# A nanobody interface on transcription elongation factor GreAB

The target is a Bacteroidota protein annotated as transcription elongation factor GreAB, possibly just one domain of it.

Target sequence: MIDIKKLDEDLTALVKAKIALSKLTYADNDYDKIEEELHDLEDDFQENYGEYLEEALADVHDEFCPDNDVLLPIAYLADEYVVTEDTIDVAPGHGVLVEADDFASSKVTLALAPKPTRIVLQAGNDHKEVVWKAS

Starting nanobody: EVQLVESGGGLVQAGGSLGLSCSASGLTISSNSMGWYRQAPGKQREFVARILRDDLESYADTVKGRFTISRDNAKNTVYLQMNSLKPEDTAVYYCSSQSKGGVVYWGQGTLVTVSS

Here is the predicted structure of the unmutated complex.
């Protein structure tokens, strides 16, 4: 049985580490250290939650984009997130590109987000949908 | 044979309300993702609302706050309550069902006309 609260805490830490690295350049003294820490967090996250999240992603793919291969869960960490005081949301247009028949003329992406741990589908400029939530 | 039958469409004045029903046979709606889509003349069919197998609800931005999807598993029926209707909501409304294996079924549609 997966500890959903711990999963959400670990995903939050991953996303925050990714955000922290995105604010640095190779000229910053801490860049290599933060990058190494991020890779360690990704490895641990995949080891601890990979099977659980892979099943969730397979269900989402079956529903929305059955012709796309399911990737490892860490691939669904978006390049950018929008952080507010109490929320972390996927930045518009970021995530794994998929082909979804419901939105055939639009760019469609899937991404993981914490608070709570969920899979977010975005289509074009005007559609955003939570398509799975850890429970 | 799977069958989805929409009902409740009609003519309504702007600002009014209308409730749509989708009666399913040949499948169990609690095991499927259920949805409502609409198509205005000359336009592509567009997503309106969806209720997933775990009861997670989603709405198109243009209807959020005005429309509510729900289902009654005992009656094998899905509903769309439409409030604060606008002329741009005029369309044929279709019920959809999608199984875990990805097979999608569609109803025949019910016409909703919103007059100014």
């Amino acid at each position: 049985m997966i500890d959903i609260k711990k999963l959400d805490e670990d995903l939050t830490a991953l996303v925050k580490a990714k955000i922290a690295l995105s604010k640095l350049t190779y000229a910053d003294n801490d860049y290599d250290k933060i990058e190494e820490e991020l890779h360690d967090l990704e490895d641990d996250f995949q080891e601890n939650y990979g099977e659980y999240l892979e099943e969730a992603l397979a269900d989402v793919h079956d529903e929305f984009c059955p012709d796309n291969d399911v990737l490892l869960p860490i691939a669904y960490l978006a390049d950018e997130y929008v952080v507010t005081e109490d929320t972390i949301d996927v930045a518009p247009g970021h995530g794994v590109l998929v082909e979804a028949d419901d939105f055939a003329s639009s760019k469609v992406t899937l991404a993981l987000a914490p608070k709570p741990t969920r899979i977010v589908l975005q289509a074009g400029n005007d559609h955003k949908e939570v398509v799975w939530k850890a429970s | 044979e799977v069958q989805l039958v929409e009902s409740g469409g009609g003519l309504v004045q702007a600002g009014g309300s209308l409730g749509l029903s989708c009666s399913a046979s040949g499948l169990t709606i609690s095991s499927n993702s259920m949805g409502w889509y609409r198509q205005a003349p000359g336009k592509q069919r567009e997503f309106v609302a969806r209720i997933l197998r775990d009861d997670l609800e989603s709405y198109a931005d243009t209807v959020k706050g005005r429309f509510t999807i729900s289902r009654d598993n005992a009656k094998n029926t899905v509903y769309l309550q439409m409030n604060s209707l606008k002329p741009e909501d005029t369309a044929v409304y279709y019920c959809s069902s999608q199984s875990k294996g990805g097979v999608v079924y569609w109803g025949q549609g019910t016409l909703v006309t919103v007059s100014s």

Numbering runs sequentially along each chain. The target site spans an acidic helix (E55, D59, V60, D62, E63, F64), a strand from E129 to K133, and loop residues P66, D102 and S135.

All structures, and every gain or loss in binding, are computational predictions with no measurement behind them. Each trial changes the nanobody and is compared with the reference, the best design so far, which only an improvement replaces.

## The CDR loops and the acidic helix

In trial 1, S33K in CDR1 is predicted to diminish binding. Neither the starting design nor this variant docks reliably, so contacts offer no explanation.

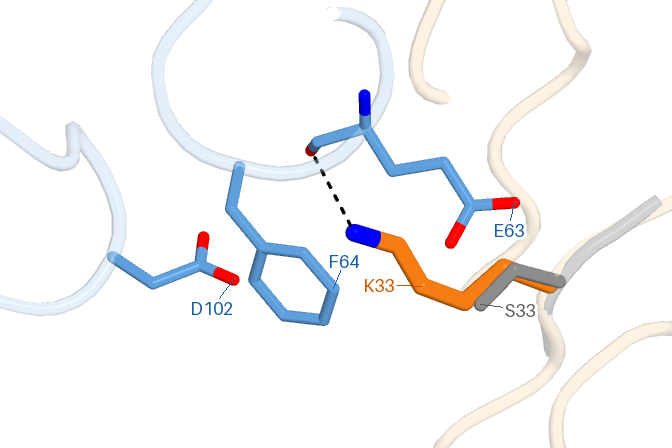
S33K near target E63, F64 and D102, with the old side chain gray, the new one orange and target residues blue. Dashes in these pictures mark polar contacts in a single prediction; some don't hold up in repeat predictions, and the text doesn't count them.

Trial 2 combines S33T with L52I and Y59W in CDR2, and predicted affinity falls. The placement remains uncertain, and no single change can be blamed.

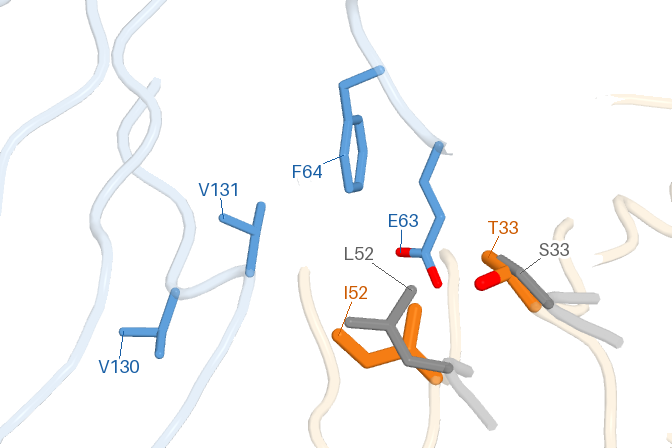
L52I and S33T with target E63, F64, V130 and V131.

With S33N and the CDR3 change Q98K in trial 3, predicted affinity rises, and both enter the reference. A well-defined pose appears, with both new side chains resting against target E63. Binder N33 hydrogen-bonds to that glutamate, while binder K98 forms a salt bridge with it and a hydrogen bond to its backbone. An amide and a cation both suit a carboxylate, though their contributions cannot be separated here.

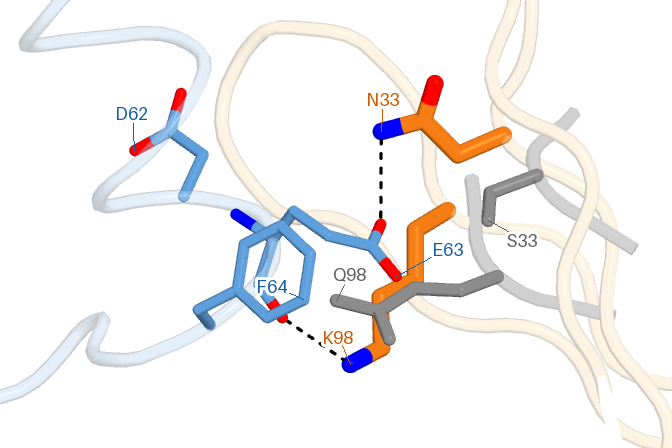
Q98K and S33N with target D62, E63 and F64.

## CDR2 between helix and strand

R53M, in trial 4, is predicted to diminish binding. The arginine forms a salt bridge with target D59, whereas methionine finds no lasting partner. Losing that charge pair is the likely cost.

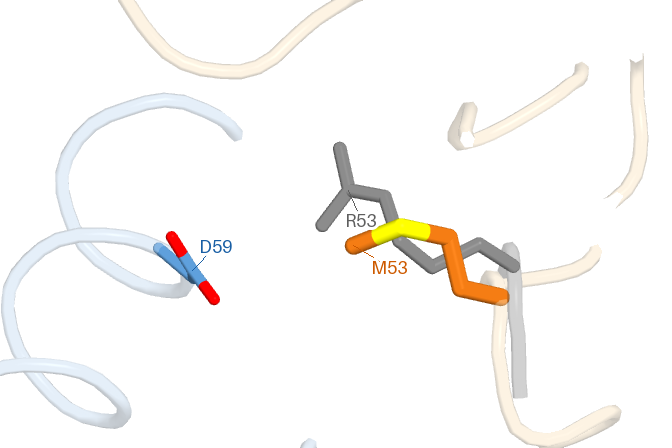
R53M beside target D59.

Trial 5 pairs R50P with G101S in CDR3, and predicted affinity falls sharply. In the reference, binder R50 forms salt bridges with target E63, D102 and E129 and leans on F64, while the backbone of binder G101 hydrogen-bonds to target D62. The variant has no dependable pose. Proline removes the charge and may distort the binder's strand, but the serine could also contribute.

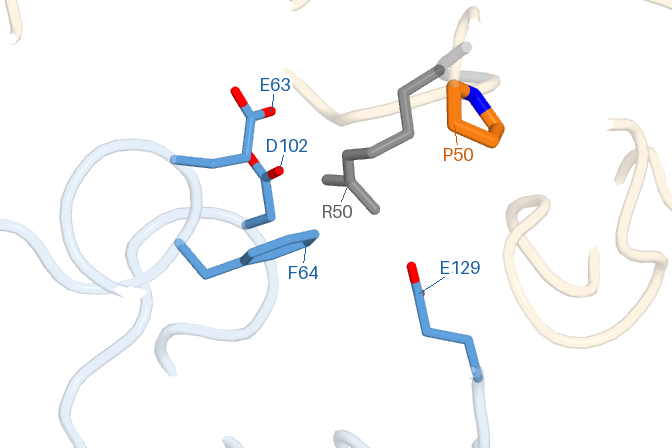
R50P laid onto the earlier pose, with target E63, F64, D102 and E129.

Predicted affinity decreases with D54V in trial 6. The aspartate only grazes target W132 and K133, and valine makes no consistent contact. So small a difference does not explain the loss.

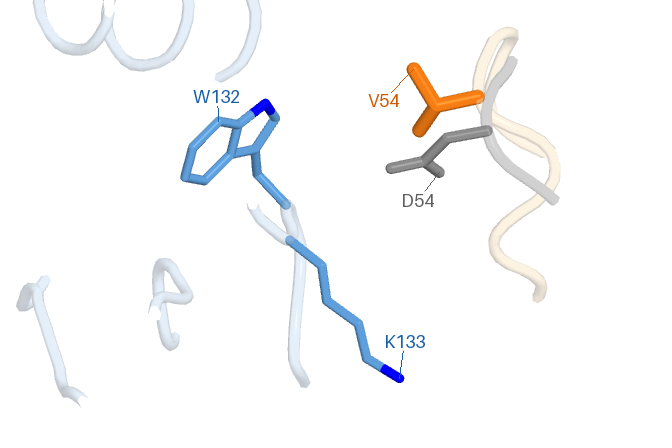
D54V near target W132 and K133.

In trial 7, R50K is predicted to boost binding and joins the reference. Lysine keeps the salt bridges to target E63 and D102, gives up the one to E129, and lies against E63 and F64. Binder F47 and L52 gain contacts with target F103 and F64 respectively, and the backbone of binder Y59 bonds to target E129. Binder S58 and G101 lose their contacts with target E129 and D62. The gain may come from closer hydrophobic packing around a retained positive charge.

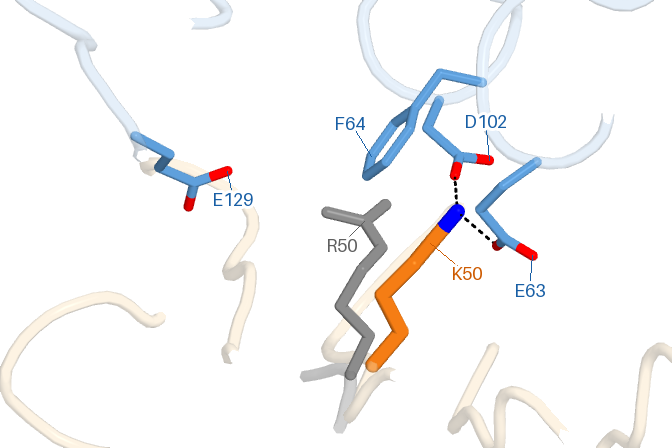
R50K with target E63, F64, D102 and E129.

Trial 8 brings L52M and L56F together, and predicted affinity falls steeply. Binder L52 sits against target E63, F64 and V131, but methionine moves to D59 and V60. Phenylalanine at binder position 56 keeps leucine's contacts with target V130, V131 and W132 and adds K133. The pose shifts: binder N33 and R53 gain contacts with target D59, while N33 stops packing against target E63 and binder Y37 leaves target D102. Those losses may matter, but cannot be assigned to either change.

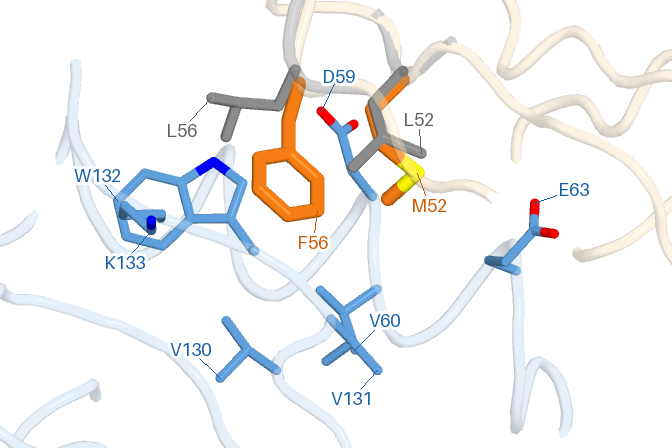
L56F and L52M, the old binder laid onto the new pose, with target D59, V60, E63 and V130 to K133.

With K50R, D54N and L56F in trial 9, predicted affinity increases, and all three are carried forward. The restored arginine stays against target E63 and F64, with salt bridges to E63 and E129 instead of E63 and D102. Binder N54 hydrogen-bonds to target D59, which the aspartate did not, and binder F56 again covers target V130 to K133. Binder L52 also gains target W132.

The pose shifts with the same losses at binder N33 and Y37 as in trial 8, so those alone cannot explain that result. The new hydrogen bond and broader strand contact plausibly help, though no change is tested alone.

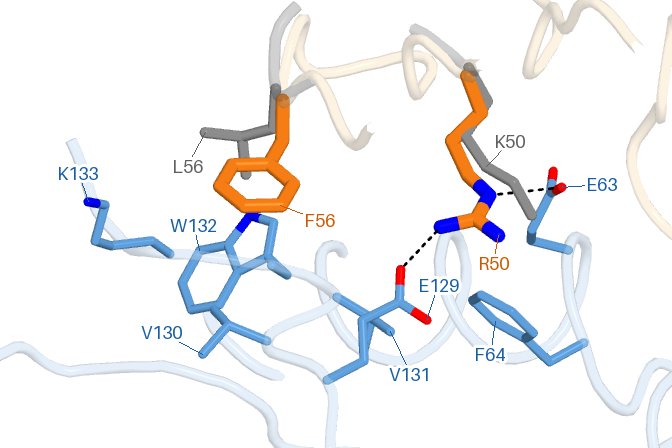
L56F and K50R, the old binder laid onto the new pose, with target E63, F64 and E129 to K133.

## CDR2 and CDR3 along the helix

Trial 10 combines R50T with K100S and G102A in CDR3, and is predicted to diminish binding greatly. Threonine hydrogen-bonds to target E63 but loses both of arginine's salt bridges and its contact with F64. Binder positions 100 and 102, previously marginal, gain a backbone hydrogen bond to target D62 and contact with P66 respectively. Meanwhile, binder N33, N54 and G101 lose hydrogen bonds to target E63, D59 and D62. The missing cation is a likely cause, although the CDR3 changes may share responsibility.

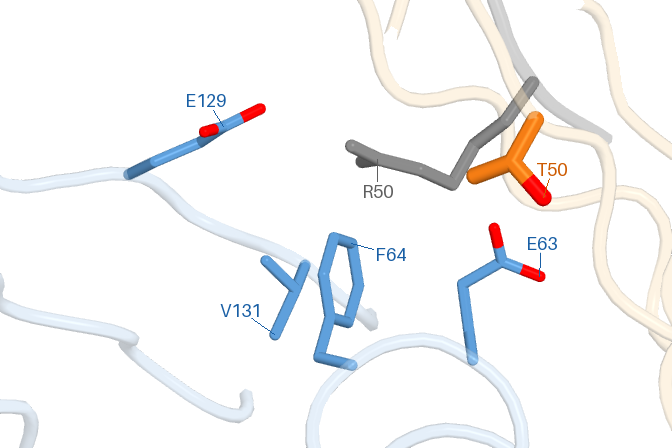
R50T with target E63, F64, E129 and V131.

N54D with K98R, in trial 11, leaves predicted affinity essentially unchanged, and the reference stays. The aspartate trades the hydrogen bond to target D59 for one to W132, and puts its negative charge near D59. Arginine keeps the salt bridge to target E63 but lacks lysine's backbone hydrogen bond. Either both changes are tolerated or their effects offset each other.

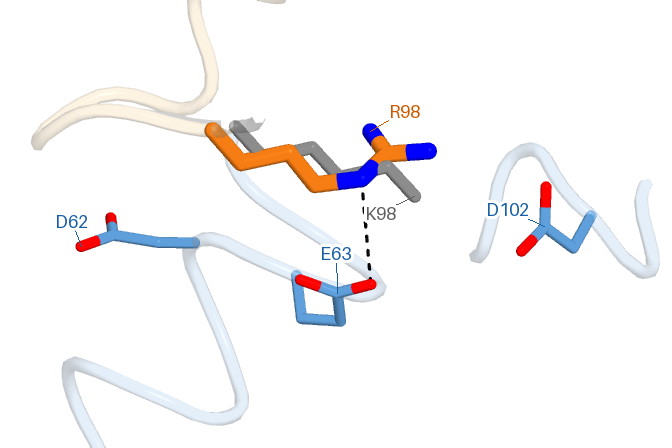
K98R with target D62, E63 and D102.

In trial 12, predicted affinity falls with N54I. Isoleucine lies against target A56, D59 and W132 and bonds to D59 through its own backbone, yet binder L52 loses target E63 and binder F56 loses target V130. Together with D54V, this suggests that the position suits polar side chains better than branched hydrophobic ones.

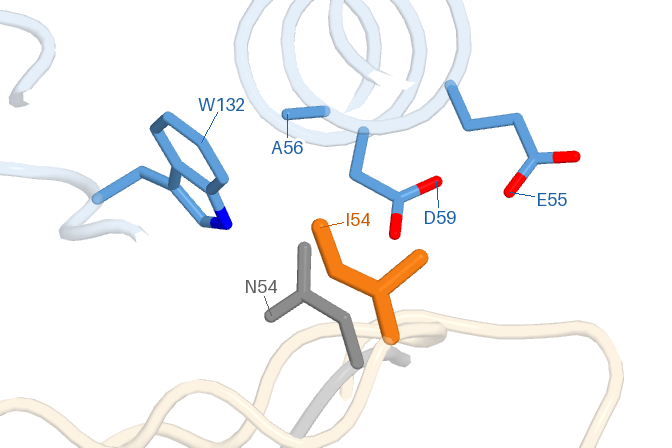
N54I with target E55, A56, D59 and W132.

G102F, in trial 13, is predicted to diminish binding severely. Glycine only brushes target D62 and P66, while phenylalanine presses against P66 and D67. Hydrogen bonds from binder N33 to target E63 and from binder G101 to target D62 disappear. The ring may push the loops off the helix, or CDR3 may need glycine's flexibility.

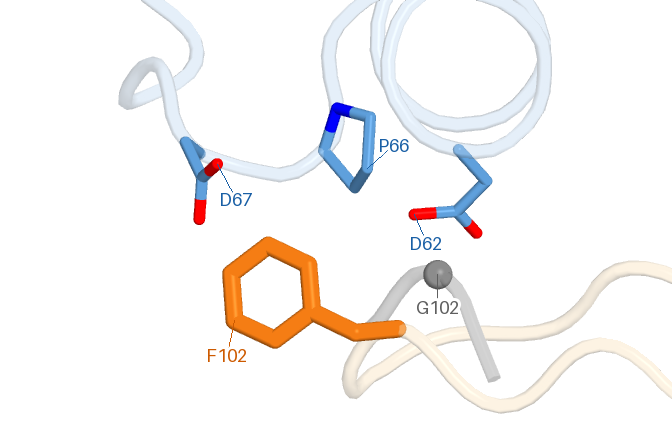
Binder G102F with target D62, P66 and D67.

## The helix face opposite CDR1 and CDR2

Trial 14 makes L52N and K100R, and predicted affinity decreases sharply. In the reference, binder L52 rests against target E63 and W132, and binder K100 hardly reaches target D62. The variant cannot be placed reliably. Putting a polar group at a packing position is the likelier cause, but it is not isolated.

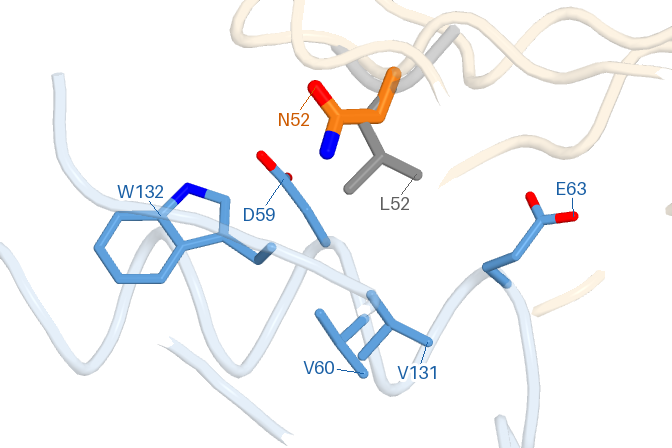
L52N laid onto the earlier pose, with target D59, V60, E63, V131 and W132.

With L52M alone in trial 15, predicted affinity rises, and the change enters the reference. Methionine leaves leucine's partners, target E63 and W132, for D59 and V60. Binder N54 gives up its hydrogen bond to target D59, settles against W132 and bonds to the backbone of K133. Binder R53 swaps a salt bridge with target D62 for one with E55.

Trial 8 also had M52 and F56 in the binder, but with K50 and D54 instead of R50 and N54. Methionine's value therefore seems to depend on one or both of those neighbours.

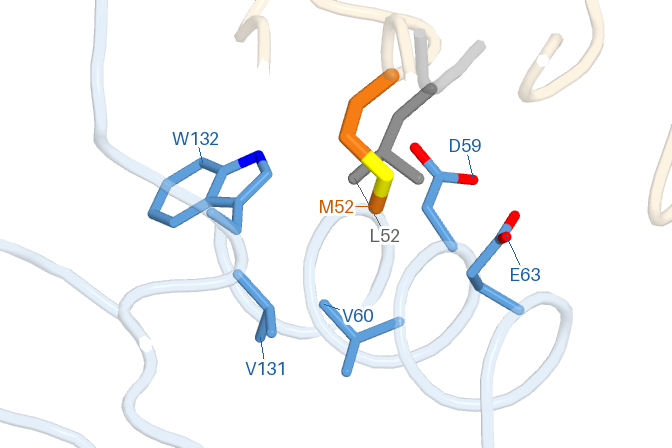
L52M with target D59, V60, E63, V131 and W132.

In trial 16, N33Y brings a large fall in predicted affinity. Asparagine hydrogen-bonds to target E63 and the backbone of D59, whereas tyrosine packs against and bonds to D59 and D62, abandoning E63. Binder R53 stops packing against target D59, and binder K98 loses a salt bridge to target D102. The ring is probably too large for this polar network.

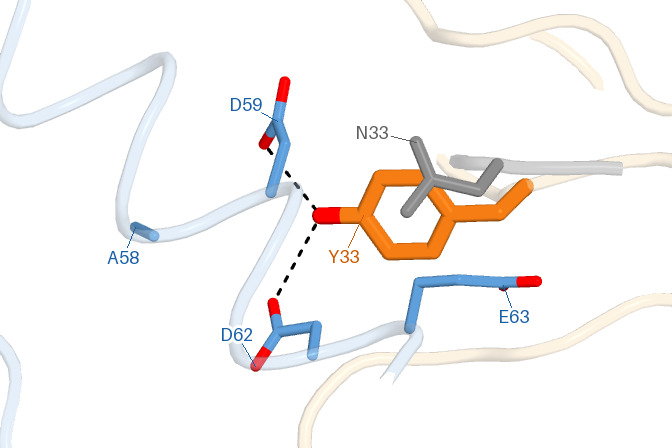
N33Y with target A58, D59, D62 and E63.

## What this target wants

The best design comes from trial 15 and carries S33N, L52M, D54N, L56F and Q98K. It has a confidently modelled interface and far higher predicted affinity than the start.

Final nanobody: EVQLVESGGGLVQAGGSLGLSCSASGLTISSNNMGWYRQAPGKQREFVARIMRNDFESYADTVKGRFTISRDNAKNTVYLQMNSLKPEDTAVYYCSSKSKGGVVYWGQGTLVTVSS

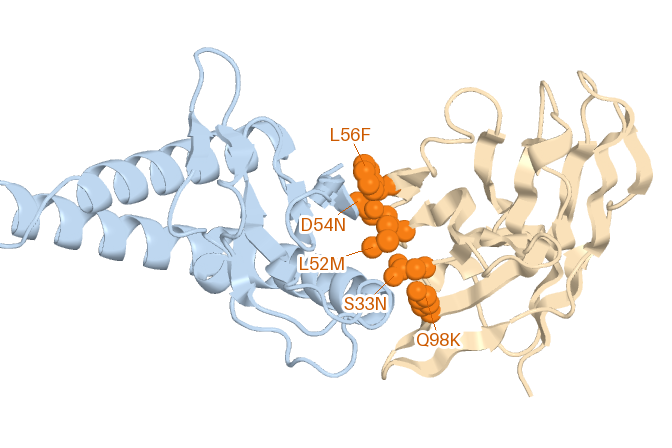
The final complex, target pale blue and binder pale orange, with side chains that differ from the start as orange spheres.

The predictions favor positive charges at binder positions 50, 53 and 98. R50 pairs with target E63 and E129, R53 with E55 and D59, and K98 with E63 and D102. Target E63 is the hub, also receiving a hydrogen bond from a compact amide at binder position 33.

They also favor hydrophobic side chains at binder positions 52 and 56, with M52 against target D59 and V60, and F56 along target V130 to K133. Between them, binder position 54 does best with a polar residue such as asparagine.

The changes to avoid, on these predictions, are removing the charge at binder position 53 and probably 50, placing branched hydrophobic residues at 54, and putting aromatic rings at 33 or in place of G102. Added contacts can cost existing hydrogen bonds, and CDR2 changes are best judged alongside their neighbours.